# Tuning a nanobody against YdgT, one substitution at a time

The target is YdgT, a transcription modulator from Pantoea, and the sequence used here may be a single domain of the protein. The site is a mostly helical surface with an adjoining loop, where hydrophobic side chains sit among charged ones.

Target sequence: MTAHDYLLKFRKVNNSDSLEKLFDHLNYSLTNDIEIINMYRAADHRRAELVSGGRLYDLGCVPKTVWRYVV

Starting nanobody (VHH): EVQLLESGGGEVQPGGSLRLSCAASGFTFSIAIMSWYRQAPGKQREWVSTIISVGITAYAESVKGRFTISRDNAKNTLYLQMSSLRAEDTAVYYCAASEHFAYFDPSNGGGNFEYWGQGTLVTVKP

Co-folded model of the target and the binder:
Amino acid sequence: MTAHDYLLKFRKVNNSDSLEKLFDHLNYSLTNDIEIINMYRAADHRRAELVSGGRLYDLGCVPKTVWRYVV
Amino acid sequence: EVQLLESGGGEVQPGGSLRLSCAASGFTFSIAIMSWYRQAPGKQREWVSTIISVGITAYAESVKGRFTISRDNAKNTLYLQMSSLRAEDTAVYYCAASEHFAYFDPSNGGGNFEYWGQGTLVTVKP
């Protein structure tokens, strides 16, 4: 699965608690290093989206200023 | 202030080996995404290798099996061991870092990585 594929999975949840639950499940279940990295890219991107007032960004294009709101 | 300082570049014969180093400061090295990129004359910058905090590594297909990325968290230093060097490996090699996985993208010449070194030249003689 690509980073975009994982982003689509993470976009099915709409709050940080659900996001981190899905991340923890994937992090324990995945064994392929490239897929793990792709999943980490997508999870981190989605964490930023969730604090951006419902805004969606193209993968890798989150504005750098939003990171001050990610807890 | 974040600084990335590459060293270890030079001239080498085909089939030879070099070890690049990148001394890092000004951020939490142990949790960062650390990568090597390279740019040959007249070409776009391309991804070479990445290492993340849990020890997972990834390599561009063109270098897989020949290059090894590693890091020493006690010394805040990233390494690239290059072996079986070829003429097409001739490039300026850049150390790059981000504190956010969201900016890593191996397909676009560096994505939006926050921190870049000035580069070290590797020349593999024909």

Every structure and outcome here is computed by a structure prediction model, and no binding has been measured. Residues are numbered sequentially along each chain, not by an antibody scheme.

The starting binder meets YdgT with two loops. CDR2 lies against the target's Asp33, Ile36, Ile37 and Tyr40, while the long CDR3 reaches from that helix across to the target's Gly60, Val62, Lys64 and Trp67. Each step makes one substitution in the template, meaning the best design so far, and is judged against it.

1. What happens when the binder's Asn112 goes to Tyr? This CDR3 asparagine hydrogen bonds to the backbone of the target's Gly60, and through its own backbone to the target's Lys64. The substitution is predicted to weaken binding greatly. Tyrosine rests against Lys64 and hydrogen bonds to it, but the Gly60 link is gone and contacts along the target helix shift. The ring may be too bulky to let the loop sit as before, and the template stays unchanged.

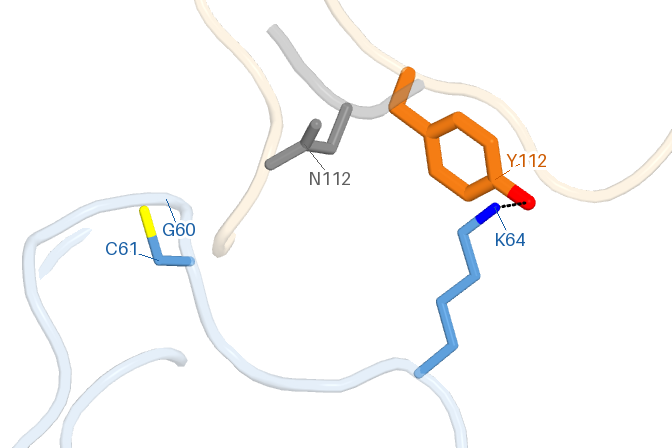
Asn112 to Tyr, with the old side chain in gray, the new one in orange and the target's Gly60, Cys61 and Lys64 in blue. The close-ups each come from a single predicted structure, whose polar contacts are dashed; a bond that most other predictions lack is treated as absent in the text.

2. How does Ala102 to Arg fare? This CDR3 alanine nestles against the target's Asp44, His45 and Trp67, with a backbone hydrogen bond to Asp44. The modelled interaction gets much weaker, so alanine stays. The model cannot place the variant reliably. Although a positive charge might seem to suit Asp44, there is probably no room for so long a side chain.

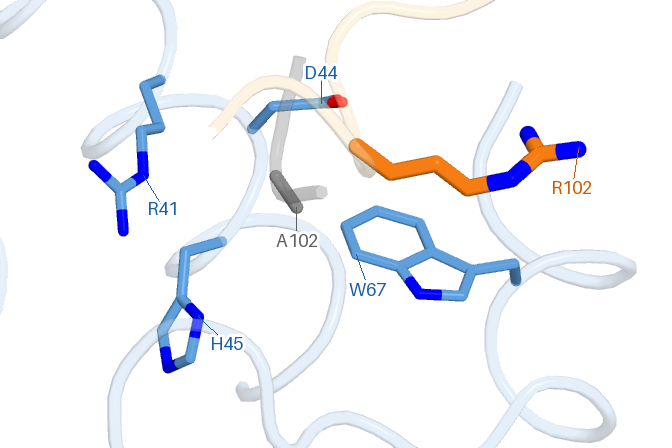
Ala102 to Arg, beside the target's Arg41, Asp44, His45 and Trp67.

3. What does His100 to Ile do? The histidine, early in CDR3, leans on the target's Trp67. The change is computed to be highly unfavorable and is dropped. No dependable pose emerges, so the reason is a guess: a flat ring may fit against tryptophan in a way that a branched aliphatic group cannot.

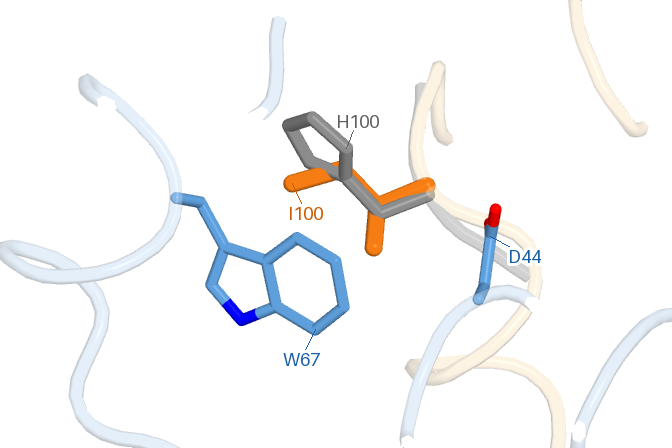
His100 to Ile, with the target's Asp44 and Trp67.

4. What follows from Tyr103 to Met? This CDR3 tyrosine touches the target's Gly60, Val62, Lys64 and Trp67, and hydrogen bonds to Trp67 and the Val62 backbone. The substitution is expected to reduce affinity and is not kept. Methionine retains only the packing with Trp67, while the binder's Asn112 loses its bond to Lys64 and its Phe101 stops packing against the target's Asp44. A flexible hydrophobic chain apparently replaces only part of what tyrosine offers.

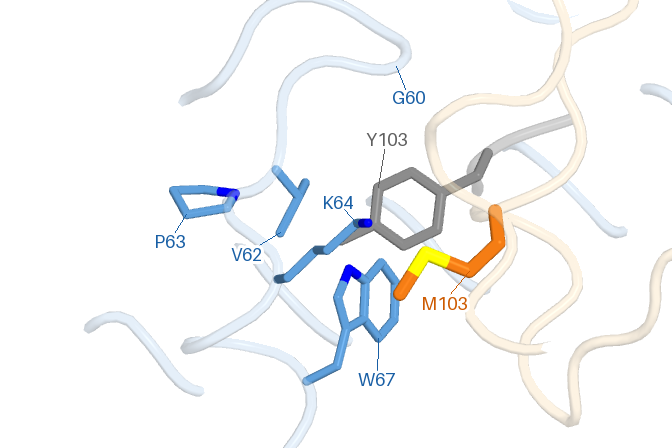
Tyr103 to Met, among the target's Gly60, Val62, Pro63, Lys64 and Trp67.

5. How does Tyr103 to Leu play out? The template's tyrosine spans the target's loop and Trp67. With leucine the modelled interaction gets weaker, and the template stands. The new residue reaches only Trp67, and the binder's Asn112 again loses its bond to the target's Lys64. Leucine likely lacks both the length and the polar tip to engage the loop.

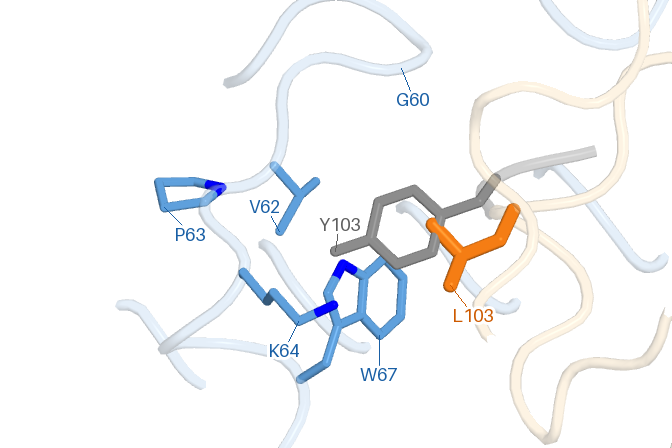
Tyr103 to Leu, with the target's Gly60, Val62, Pro63, Lys64 and Trp67.

6. What is the effect of Phe113 to Met? This CDR3 phenylalanine only grazes the target's Lys64. The substitution is predicted to strengthen binding, and Met113 joins the template. Methionine makes no persistent contact with YdgT, so the contacts do not explain the gain. An indirect effect on the shape of CDR3 is one possibility.

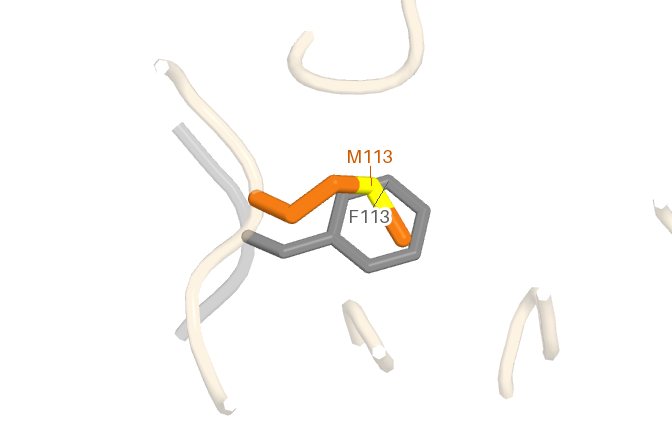
Phe113 to Met, with no target residue near enough to be drawn.

7. What comes of Asn112 to Leu? In the new template, the asparagine's link to the target is its hydrogen bond to the Gly60 backbone. The change is computed to be unfavorable and is set aside. Leucine touches Gly60 without bonding to it, and the binder's Tyr103 loses its packing with the target's Val62. Since the two side chains are similar in size, the missing amide is the likely cause.

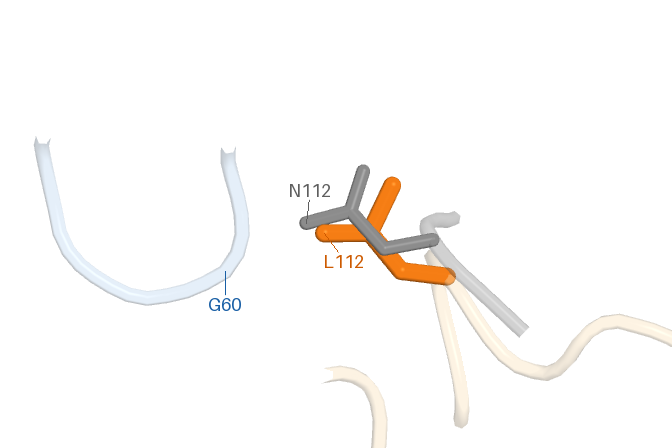
Asn112 to Leu, next to the target's Gly60.

8. How does the binder respond to Tyr103 to Ile? The tyrosine still lies along the target's loop, hydrogen bonded to Val62 and Trp67. Isoleucine is expected to reduce affinity sharply and is not adopted. The predicted placement is too uncertain to read contacts from. A short side chain that branches near the backbone is plausibly a poor stand-in for a long, flat one.

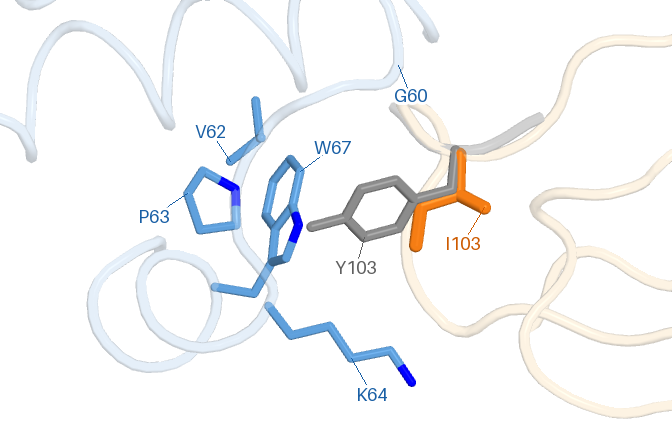
Tyr103 to Ile, shown with the target's Gly60, Val62, Pro63, Lys64 and Trp67.

9. What does Phe104 to Asp bring? This CDR3 ring sits against the target's Ile37 and Arg41, and its backbone hydrogen bonds to Arg41. The modelled interaction gets far weaker, so phenylalanine remains. Aspartate keeps the backbone bond and forms a salt bridge with Arg41, but the binder's Asp105 loses its own bridge to that arginine. The design seems to trade one ion pair for another while giving up the ring's hydrophobic contact.

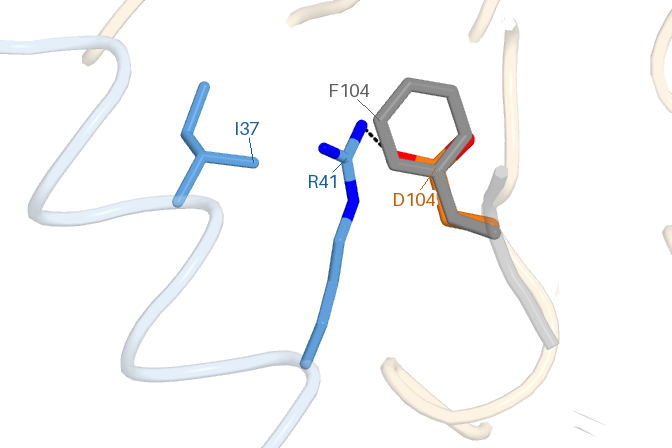
Phe104 to Asp, beside the target's Ile37 and Arg41.

10. What happens with Tyr103 to Phe? This removes only the hydroxyl from the residue that bonds to the target's Val62 and Trp67. It is predicted to weaken binding greatly, and tyrosine stays. Phenylalanine touches Trp67 alone, with no hydrogen bonds, and the binder's Glu114 comes away from the target's Lys64. This suggests that the hydroxyl holds the ring in place against the target's loop.

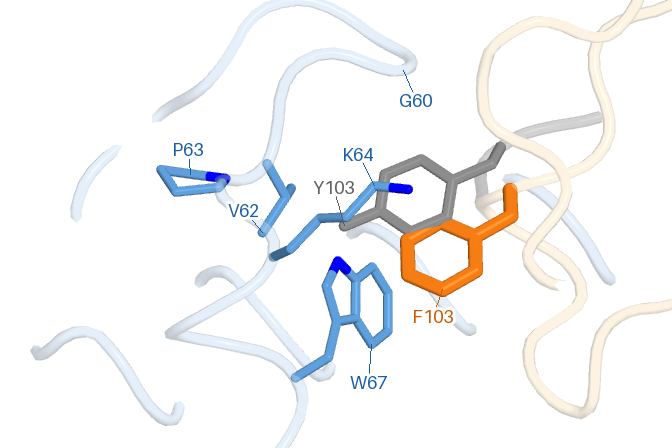
Tyr103 to Phe, among the target's Gly60, Val62, Pro63, Lys64 and Trp67.

11. How does Ala58 to Phe turn out? This CDR2 alanine only brushes the target's Ile34 and Ile37. The substitution is computed to be unfavorable and is left behind. The ring contacts the target's Asp33, Ile36, Ile37 and Tyr40, and the binder's own Lys64 gains a salt bridge to Asp33. However, the binder's Ile52 leaves Tyr40, and its Ile56 leaves Asp33 and Ile36. The ring appears to displace existing packing, so new contacts need not mean a better fit.

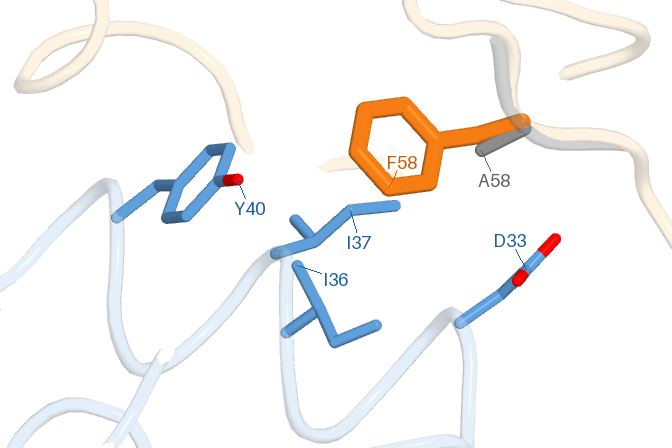
Ala58 to Phe, with the old binder laid onto the new pose and the target's Asp33, Ile36, Ile37 and Tyr40 drawn.

12. What results from Glu114 to Ser? The glutamate, late in CDR3, rests against the target's Lys64. Serine is expected to reduce affinity, so the template is unchanged. The shorter side chain hardly reaches the lysine. Glutamate's length probably helps, and its negative charge may too, although no salt bridge is modelled there.

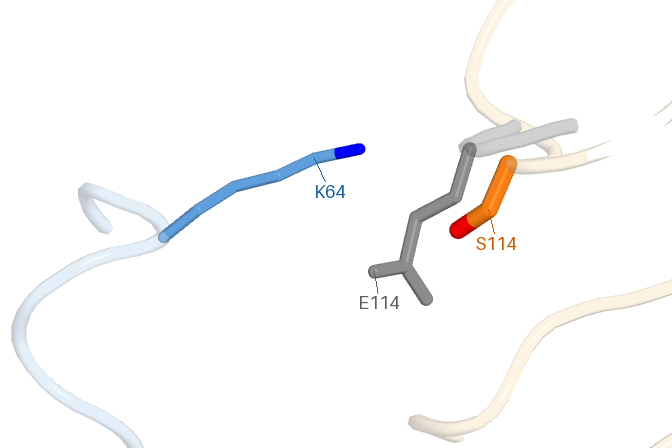
Glu114 to Ser, next to the target's Lys64.

13. Where does Phe104 to Val lead? The phenylalanine covers the target's Ile37 and Arg41. The modelled interaction gets weaker, and valine is discarded. The backbone bond to Arg41 survives, but the side chain's packing is lost and CDR2 contacts rearrange along the helix. Valine costs less than aspartate did, which suggests that both hydrophobic character and size count here.

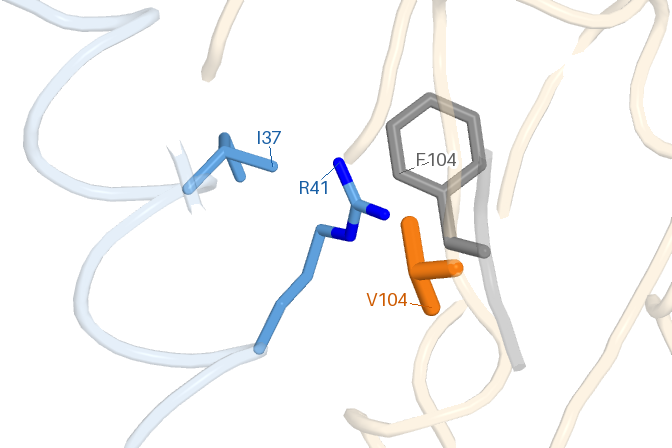
Phe104 to Val, with the target's Ile37 and Arg41.

14. What does Phe101 to Pro do? This CDR3 phenylalanine contacts the target's Tyr40 and Asp44, with a backbone hydrogen bond to Asp44. The substitution is expected to enhance affinity, and Pro101 enters the template alongside Met113. Proline still touches Asp44, though without the hydrogen bond. In CDR2, Val54 now meets the target's Tyr40 and Ile52 reaches the target's Ile37. Proline may stiffen CDR3 in a suitable shape, and removing the large ring may let CDR2 settle closer.

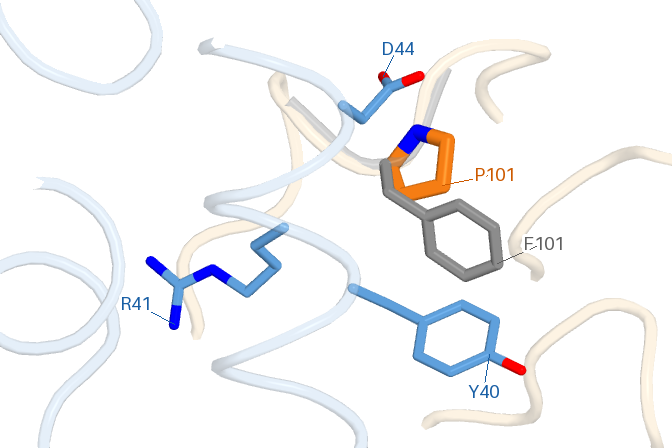
Phe101 to Pro, beside the target's Tyr40, Arg41 and Asp44.

15. How does Asn112 to Pro fare? The asparagine continues to hydrogen bond to the backbone of the target's Gly60. This change is computed to be strongly unfavorable and is not carried forward. The model finds no trustworthy arrangement for the complex. Proline has no hydrogen bond donor and restricts the backbone, either of which could upset this part of CDR3.

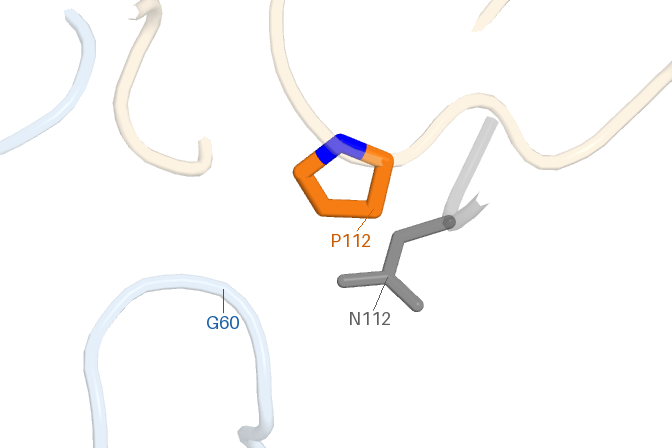
Asn112 to Pro, with the variant laid onto the earlier design's pose and the target's Gly60 drawn.

16. What is the effect of Asn112 to Asp? The amide that bonds to the target's Gly60 becomes a carboxylate of nearly the same shape. The substitution is predicted to weaken binding severely, so asparagine stays. Aspartate makes only glancing contact with Gly60, and the binder's Glu114 loses touch with the target's Lys64. The likely reason is that a backbone carbonyl needs a hydrogen bond donor, which aspartate's side chain lacks.

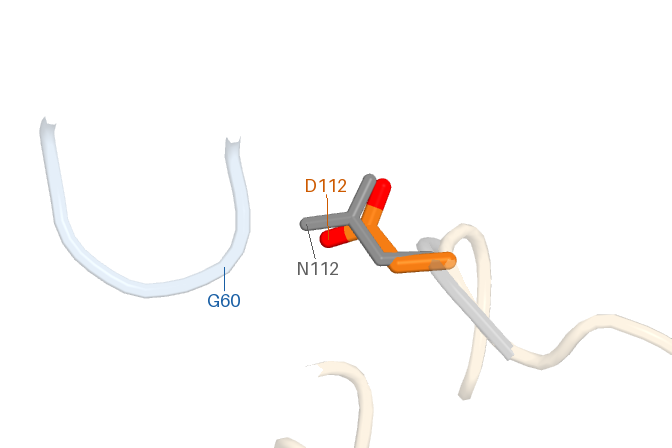
Asn112 to Asp, next to the target's Gly60.

17. What comes of Tyr103 to Trp? The tyrosine contacts the target's Gly60, Val62, Lys64 and Trp67, with hydrogen bonds to Val62 and Trp67. The modelled interaction gets much weaker, and the template holds. Tryptophan lies against Lys64 and Trp67 but loses Gly60, Val62 and the hydrogen bonds, and the binder's Glu114 again parts from Lys64. The larger ring presumably cannot put its polar group where tyrosine puts its hydroxyl.

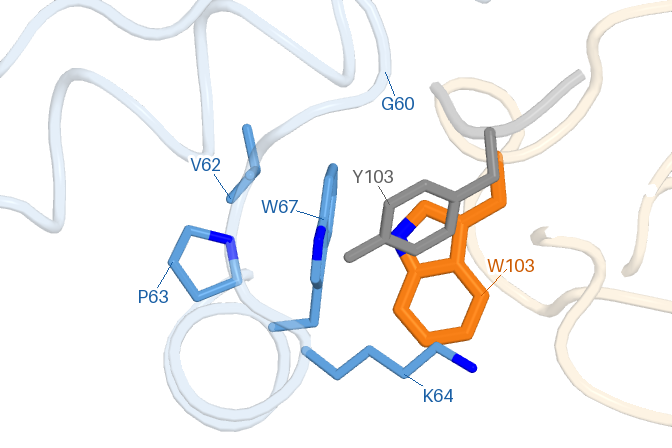
Tyr103 to Trp, among the target's Gly60, Val62, Pro63, Lys64 and Trp67.

The best design is the template from step 14, carrying Phe113 to Met and Phe101 to Pro. It is predicted to bind far better than the starting nanobody, and its interface is modelled with confidence.

Final sequence: EVQLLESGGGEVQPGGSLRLSCAASGFTFSIAIMSWYRQAPGKQREWVSTIISVGITAYAESVKGRFTISRDNAKNTLYLQMSSLRAEDTAVYYCAASEHPAYFDPSNGGGNMEYWGQGTLVTVKP

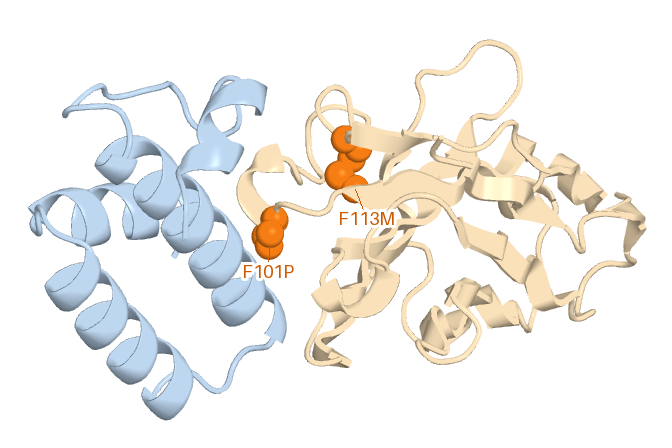
The whole final complex, with the target in pale blue, the binder in pale orange and the substituted side chains, Pro101 and Met113, as orange spheres.

So what does YdgT want from a binder? Around the target's loop and Trp67, the predictions favor precisely placed hydrogen bonds. The binder's Tyr103 is preferred over Met, Leu, Ile, Phe and Trp, apparently because it combines a ring with a hydroxyl that reaches the target's backbone. Its Asn112 is preferred over Tyr, Leu, Pro and Asp, pointing to a small, neutral donor. Nearby, the predictions favor histidine at binder position 100, a small residue at 102 and the reach of glutamate at 114, though each was compared with only one alternative.

Along the helix, the predictions favor a large hydrophobic ring at binder position 104, over the target's Ile37 and Arg41, with the binder's Asp105 supplying the salt bridge. The aliphatic Ile52, Val54 and Ile56 of CDR2 cover the target's Ile36, Ile37 and Tyr40. Proline at 101 and methionine at 113 are both favored over phenylalanine, perhaps through loop shape. The changes to avoid, as modelled, are added bulk at 58 or 102, an acid at 104 or 112, and anything that gives up the hydrogen bonds to the backbone of the target's loop.